Side-chain recognition between a nanobody and a ParE-like toxin

The surface covered by this nanobody was mostly helical, with acidic and polar side chains lying beside a patch of aromatic and aliphatic ones. It belonged to a ParE-like toxin domain-containing protein from a bacterial type II toxin-antitoxin system. All structures and binding effects described here were computed, not measured, and may be mistaken.

Target sequence: MIEVCQSNGFRRAYKRLNPNQKADVDDAVSAIVQDPTQGEAKRGDLAGVFVYKFQCVGSRFLLAYEYDPQTRRLLLVGAHENFYRDLKR

Starting nanobody (VHH) sequence: QVQLVESGGGLVQPGGSLRLSCVASGFTFSDNENYAMGWFRQAPGKEREGLSRIHFLLGGSTSYSDSVKGRFTISRDNAKNTVYLQMNSLKPEDTAVYYCARGDYYVGGKWTYDYWGQGTQVTVSS

This is the structural model for those sequences.
């Protein structure tokens, strides 16, 4: 089974979401668990990080993660504004 | 083999309440599983309607169709391997066979449900 791990950054971002947003994020997480290559591979400072774009209650959200054959590591979720700055922290 | 068995249906008056149970076997509920479970219903001559969904990853989020939101609540108990649908403020139009289902794949914005129970009849009438 694939193990899903959450960073503190992801936990904080997820906690702030309302229930409808959490449902859409859970769907997005399920998508990258099933096929982690769906995200865009990032480069440079974010080498090894992937970003999956999805609709979250009518807004464009980003899900950042890393993966290997046994795990998916969730790094951050949220709207596009400041997302990459926050991810680099 | 995965099996889902619904129970708790019956005859109830308008405004009443029922609690449906869906007992799963062939797999064990865990908070780190990549599947979702849902409740559906089908009235005679109508298409099957999705009512509610509950996830097994992260915080176990739930969602509801507009037709039941505010009246129905999905929940689960991992220790009993059971998903519930609490139905309140029942109306004659809620009369249908209710099904529990499990979906393993989220593709194209939708869950694909491959495992279904046999259903339990709910009748709302005086």
């Amino acid at each position: 089974m694939i193990e899903v791990c959450q960073s503190n950054g992801f936990r904080r971002a997820y906690k702030r979401l309302n229930p409808n947003q959490k449902a859409d994020v859970d769907d997005a997480v399920s998508a990258i668990v099933q096929d982690p290559t769906q995200g865009e591979a990032k480069r440079g400072d974010l080498a090894g990080v992937f970003v999956y774009k999805f609709q979250c209650v009518g807004s464009r959200f980003l899900l950042a993660y890393e993966y290997d054959p046994q795990t998916r590591r969730l790094l951050l979720v949220g709207a596009h504004e400041n997302f990459y700055r926050d991810l680099k922290r | 083999q995965v099996q889902l068995v619904e129970s708790g249906g019956g005859l109830v008056q308008p405004g009443g309440s029922l609690r449906l149970s869906c007992v799963a076997s062939g797999f064990t509920f865990s908070d780190n599983e990549n599947y979702a479970m849902g409740w559906f219903r089908q009235a005679p001559g109508k298409e099957r309607e999705g009512l509610s969904r509950i996830h097994f990853l992260l915080g176990g989020s739930t969602s509801y169709s507009d037709s039941v939101k505010g009246r129905f609540t999905i929940s689960r108990d991992n220790a009993k391997n059971t998903v519930y649908l609490q139905m309140n403020s029942l109306k004659p139009e809620d009369t249908a066979v209710y099904y529990c289902a499990r979906g393993d794949y989220y593709v194209g914005g939708k869950w694909t449900y491959d495992y279904w129970g046999q259903g339990t009849q709910v009748t709302v009438s005086s």

Residues are numbered sequentially along each chain, without an antibody numbering scheme. In the starting model, all three of the binder's complementarity-determining loops (CDRs) met the target's helical stretch from Lys22 to Gln34, and CDR2 also reached target Gln6, Phe10 and Tyr14. Each design was made by editing the best binder so far, called the template, and was ranked against it.

1. W111N replaced a CDR3 tryptophan that hydrogen-bonded to target Asp27 and rested against Ser30. For this variant, predicted affinity fell far below that of the template. The model gave no reliable bound arrangement. Asparagine can also donate a hydrogen bond, but it probably lacked the reach and broad surface of the indole ring.

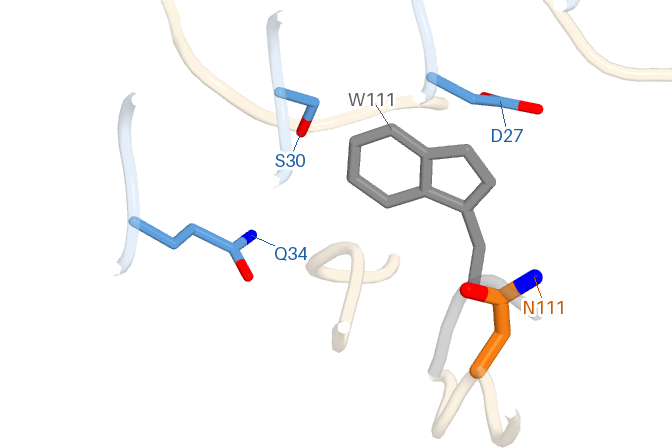
W111N beside target Asp27, Ser30 and Gln34, with the old side chain in gray, the new one in orange and target residues in blue. Throughout, dashed lines are the polar contacts of just the one model drawn; a bond that most other predictions lack is treated as absent in the text.

2. N32G removed a CDR1 side chain that only grazed target Val4. The variant's computed affinity roughly matched that of the template, which was retained. Gly32 made no lasting contact; elsewhere, binder Leu57 met target Val29, and binder Ser61 lost its backbone hydrogen bond to target Asp26. The asparagine appeared to contribute little.

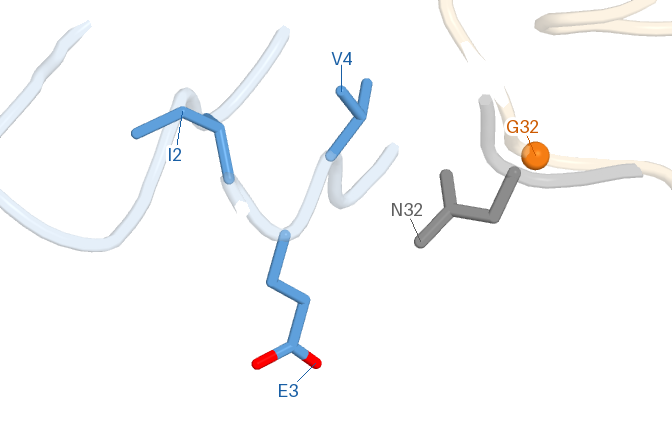
N32G beside target Ile2, Glu3 and Val4.

3. N34L and Y106S were made together. In CDR1, Asn34 had hydrogen-bonded to target Ser30 and lain against Ser30 and Val33; in CDR3, Tyr106 had touched target Asp27 and bonded through its own backbone to Gln34. Judged against the template, the pair conferred greatly diminished predicted binding, and the binder could not be placed with confidence. Loss of the amide's hydrogen bonds or of the ring's packing could have been responsible.

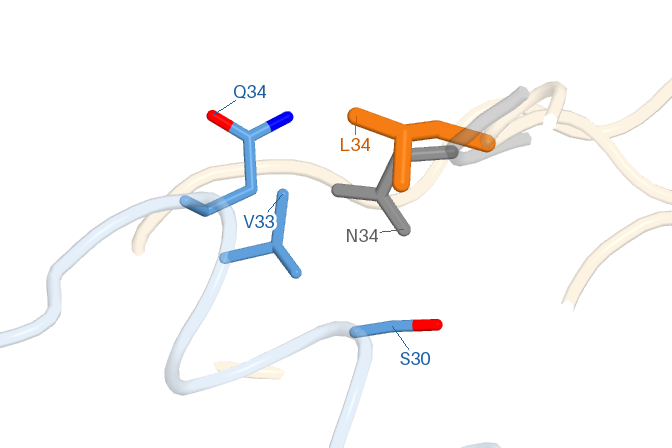
N34L beside target Ser30, Val33 and Gln34.

4. A36V enlarged a CDR1 residue that had no persistent contact with the target. Where this edit was made, the binder's modelled affinity climbed, and the design became the template. Val36 did not engage the target either, so the contacts did not explain the gain. The branched side chain may have steadied the loops from within the nanobody.

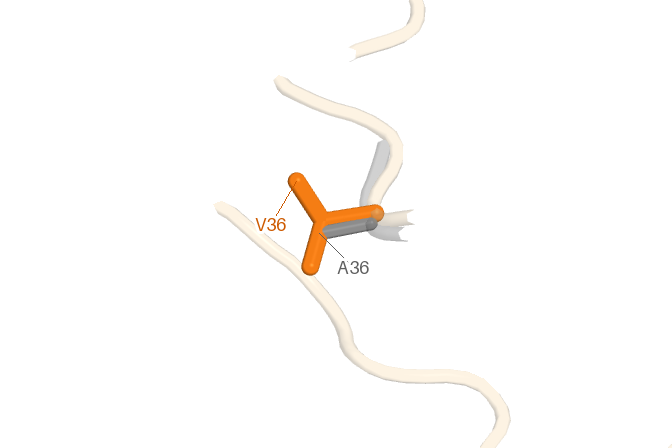
A36V, with no target residue near enough to be drawn.

5. L58D put a carboxylate in place of the CDR2 leucine that nestled among target Gln6, Phe10, Tyr14, Asp26 and Val29. The edit sharply lowered predicted affinity, and no dependable complex emerged. An aspartate in this largely nonpolar site would probably have had to shed its water while facing the like charge of target Asp26.

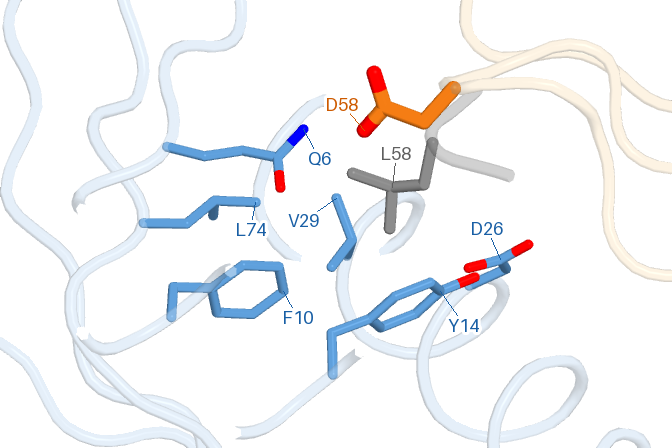
L58D laid onto the template's pose, among target Gln6, Phe10, Tyr14, Asp26, Val29 and Leu74.

6. H55S shortened a CDR2 residue that lay across target Asp26 and Asp27 and hydrogen-bonded to the latter. For computed binding to the target, the edit was harmful. Ser55 touched and hydrogen-bonded to Asp26, and binder Leu57 gained contact with target Ser30, but position 55 no longer reached Asp27. A bond to the neighbouring acid apparently did not make up for that loss.

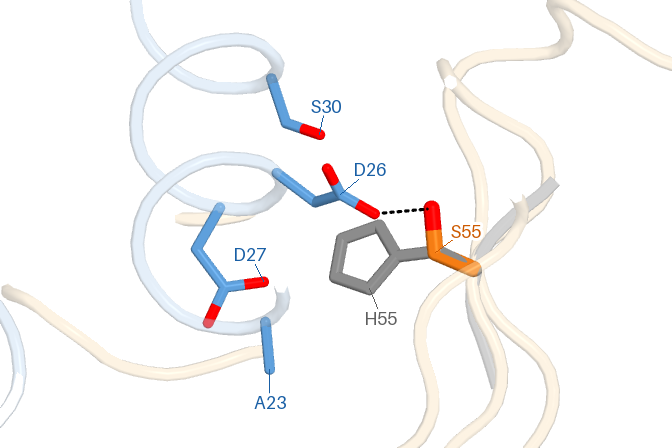
H55S beside target Ala23, Asp26, Asp27 and Ser30.

7. H55E and S61E introduced two glutamates into CDR2. His55 had engaged target Asp26 and Asp27, while Ser61 had sat against target Lys22 and Ala23 and bonded to Asp26 through both backbone and side chain. For this variant, expected affinity fell steeply relative to the template, leaving no credible binding mode. Repulsion from the target's aspartates was a likely cause, although the share of each edit was unknown.

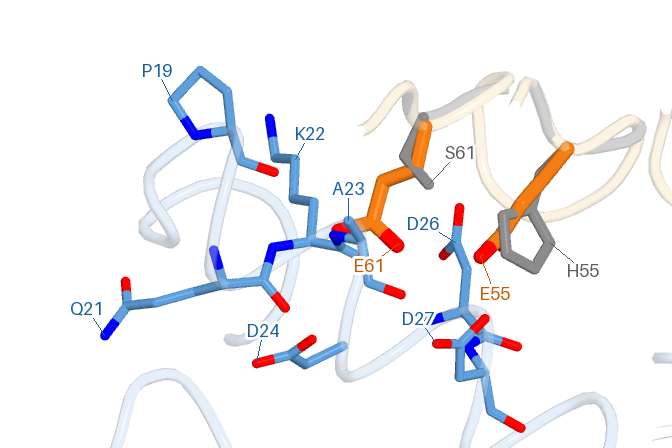
H55E and S61E laid onto the template's pose, near target Lys22, Ala23, Asp24, Asp26 and Asp27.

8. N34W and G59M added bulk to CDR1 and CDR2. Asn34 had bonded to target Ser30 and touched Val33, whereas Gly59 had merely brushed target Tyr14. The variant's predicted affinity was greatly decreased relative to the template, and its position on the target was unresolved. Tryptophan may have crowded the helix and forfeited the amide's hydrogen bond, but methionine could also have interfered.

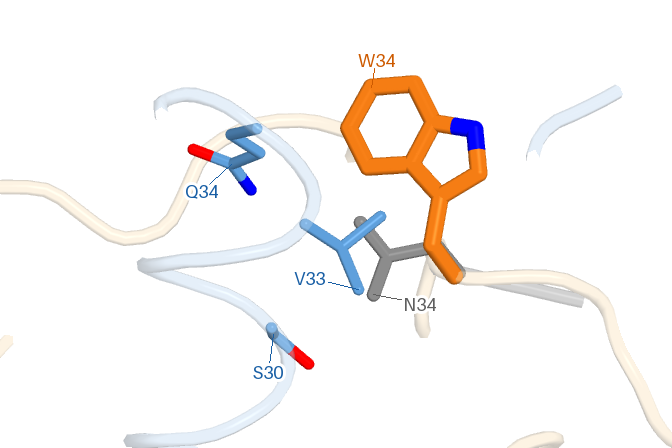
N34W beside target Ser30, Val33 and Gln34.

9. S61N and W111H altered binder residues that hydrogen-bonded to target Asp26 and Asp27, respectively. Judged against the template, they conferred much weaker modelled binding. No trustworthy contacts could be assigned. Both new side chains could still donate hydrogen bonds, which suggested that length and shape mattered at one or both positions.

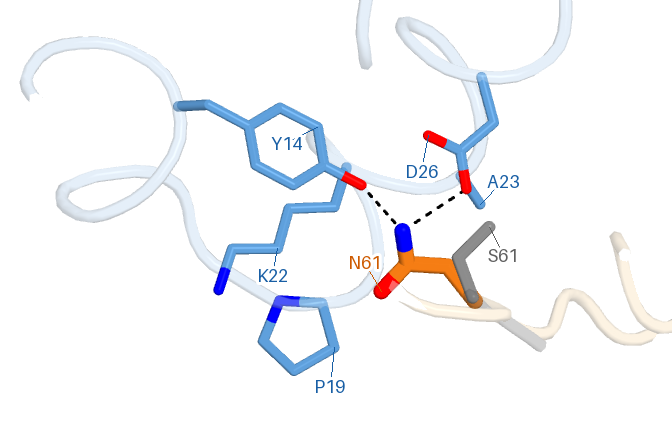
S61N near target Tyr14, Lys22, Ala23 and Asp26.

10. H55R and Y106H changed the binder histidine that lay over target Asp26 and Asp27 and the tyrosine that met target Asp27, Ala31 and Gln34. Where both edits were made, predicted affinity dropped far below the template's, and the model settled on no clear complex. The smaller ring at position 106 may have covered the helix less well, but this design alone could not separate the two edits.

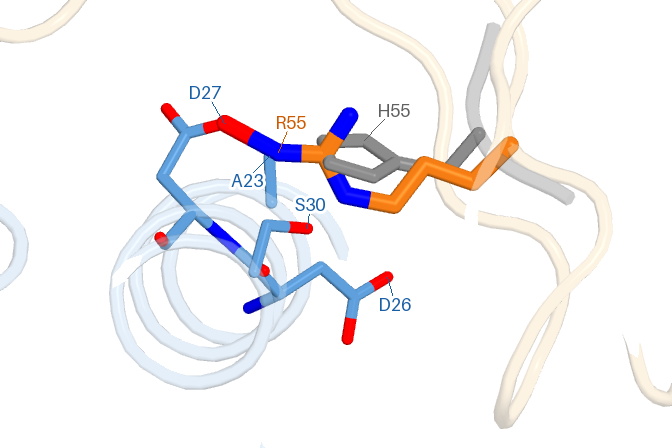
H55R beside target Ala23, Asp26, Asp27 and Ser30.

11. S61K placed a long, positively charged side chain where the binder's serine had touched target Lys22 and Ala23 and bonded to Asp26. It lowered computed affinity severely, and no bound geometry could be trusted. Although an acid lay nearby, lysine probably could not reproduce the close hydrogen bonding of serine, and target Lys22 may have repelled it.

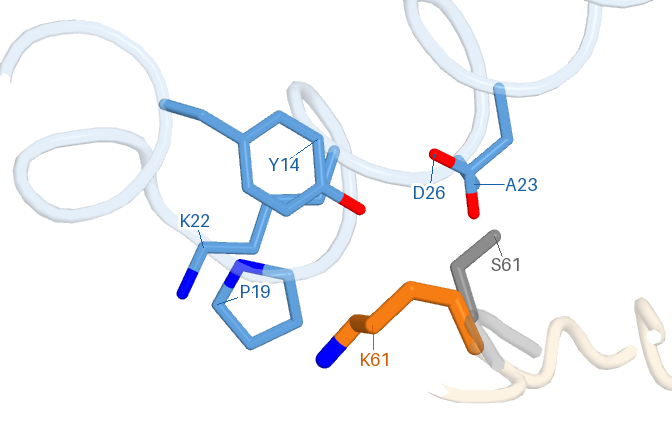
S61K near target Tyr14, Pro19, Lys22, Ala23 and Asp26.

12. S61R exchanged the same serine, the partner of target Asp26, for arginine. For predicted binding, this was very harmful, and the binder had no well-defined placement. Arginine often pairs well with a carboxylate, but it needs room to do so. Taken with the lysine variant, the result suggested that this part of CDR2 lay too close to the helix for a long side chain.

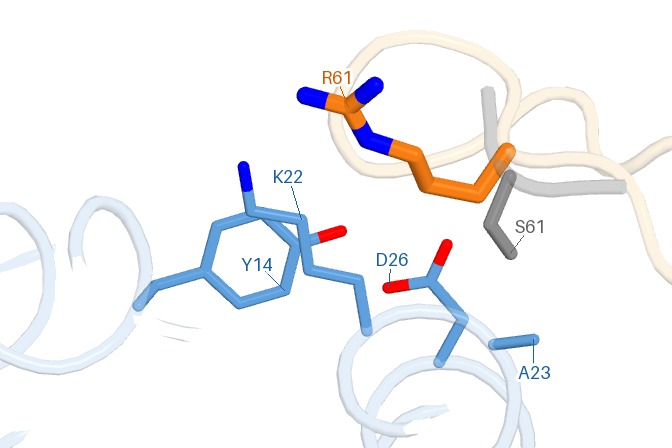
S61R near target Tyr14, Lys22, Ala23 and Asp26.

13. G59W installed an indole at the CDR2 glycine that skimmed target Tyr14. For this variant, modelled affinity fell relative to the template. Trp59 lay against target Gln6, Phe10 and Tyr14, and binder Trp111 gained packing with target Asp27. However, binder Leu58 lost its contacts with Gln6 and Phe10, and binder His55 its packing with Asp27. The new ring seemed to win its surface at the expense of a better-fitting neighbour.

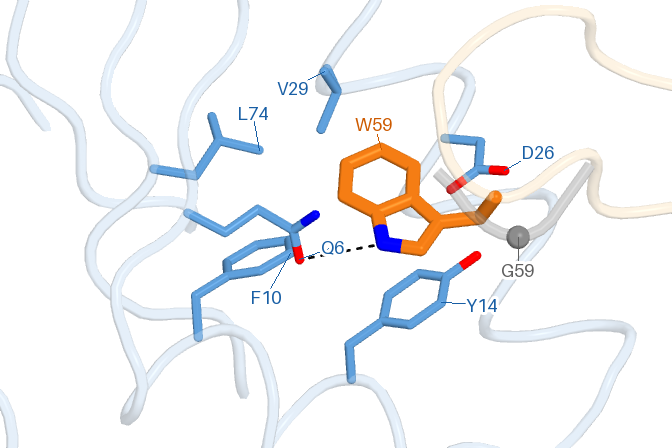
G59W among target Gln6, Phe10, Tyr14, Asp26, Val29 and Leu74.

14. R53G removed the CDR2 side chain that formed a salt bridge with target Asp27. The variant's expected affinity was decreased relative to the template. Gly53 had no stable contact with the target, and the loss of a positive charge beside the acidic patch was the simplest explanation.

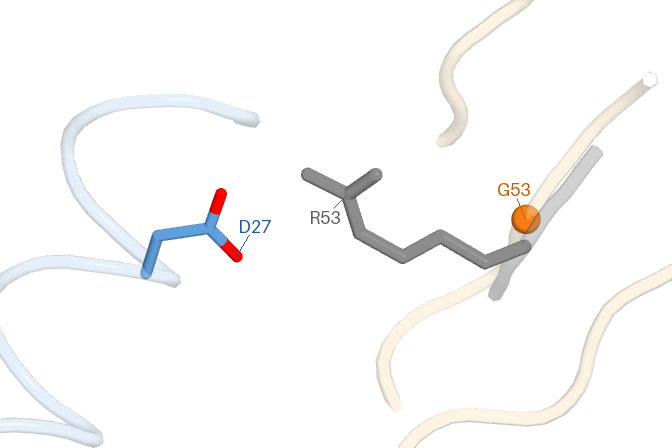
R53G beside target Asp27.

15. D104Y replaced a CDR3 aspartate whose backbone hydrogen-bonded to target Gln34. Judged against the template, it conferred essentially no change in predicted binding and was not carried forward. Tyr104 made the same bond. Because that interaction used the main chain, the identity of the side chain probably mattered little.

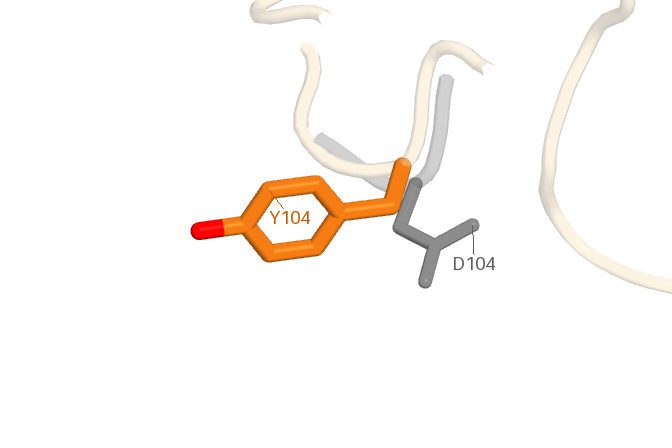
D104Y, with no target residue close enough to appear.

16. N32G and H55R were combined. In the template, which still differed from the start only by A36V, Asn32 had no regular target contact, while His55 lay on target Asp26 and Asp27 and bonded to the latter. Where these edits were made, computed affinity climbed, and the design became the template. Arg55 formed a salt bridge with Asp27 and stretched along target Ala23 and Asp26, while Gly32 lightly touched target Met1. Binder Leu57 and Trp111 gained packing with target Ser30 and Asp27, respectively. Binder Arg53 lost its salt bridge, Ser61 its contact with target Lys22, and Tyr106 its contact with target Ala31. Since N32G alone had been neutral on the starting binder, the arginine's charge and reach were the likelier source of the gain, though a joint effect remained possible. This also cast suspicion on Y106H in design 10.

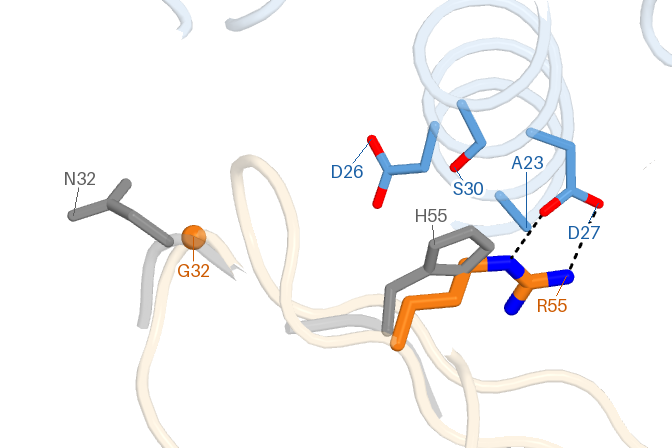
H55R and N32G, shown with target Ala23, Asp26, Asp27 and Ser30.

17. D114S removed a negative charge from a CDR3 position that had no sustained contact with the target. The edit raised predicted affinity and was kept. Ser114 likewise made no steady contact, so the interface offered no direct explanation. Weaker long-range repulsion from the acidic patch or a change in loop conformation may have contributed.

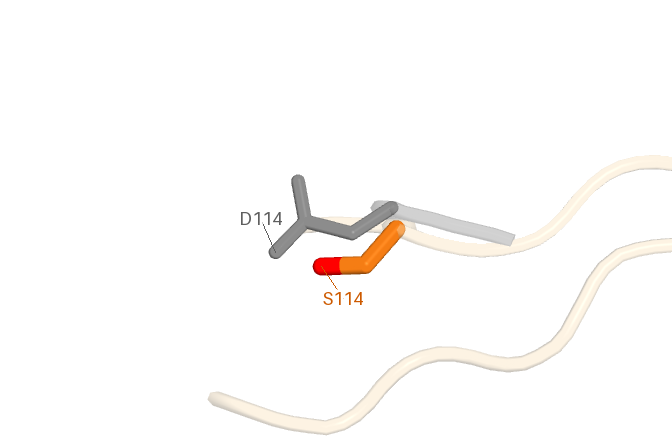
D114S, with no target residue within drawing distance.

The highest-ranked variant was design 17, which carried N32G, A36V, H55R and D114S. Its predicted binding was far better than that of the start, and its interface was modelled with confidence.

Final nanobody sequence: QVQLVESGGGLVQPGGSLRLSCVASGFTFSDGENYVMGWFRQAPGKEREGLSRIRFLLGGSTSYSDSVKGRFTISRDNAKNTVYLQMNSLKPEDTAVYYCARGDYYVGGKWTYSYWGQGTQVTVSS

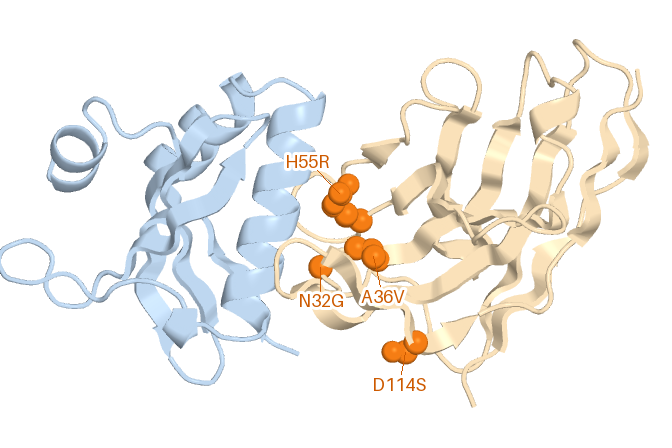
The whole final complex, with the target in pale blue, the binder in pale orange and side chains that differ from the start as orange spheres.

On this target, the predictions favored a binder that offered hydrogen-bond donors and well-placed positive charge to target Asp26 and Asp27. The binder did so with a long cation at position 55, a small hydroxyl at 61 and an indole at 111. Arg53 was preferable to glycine while His55 was present, although its salt bridge was absent from the final model. Beside the acids, the target's Phe10, Tyr14 and Val29 suited the nonpolar Leu58 of the binder, whose Leu57 covered target Val29 and Ser30.

Farther along the helix, the favored binder kept the compact amide of Asn34 on target Ser30 and the ring of Tyr106 against target Asp27 and Ala31, though both positions were edited only in pairs. Target Gln34 was held by the binder's backbone at positions 104 and 106. Away from the contacts, the predictions preferred valine at binder position 36 and serine at 114. They argued against acidic residues facing the target's aspartates, a long side chain at 61, a bulky ring at 59 and a smaller replacement for Trp111.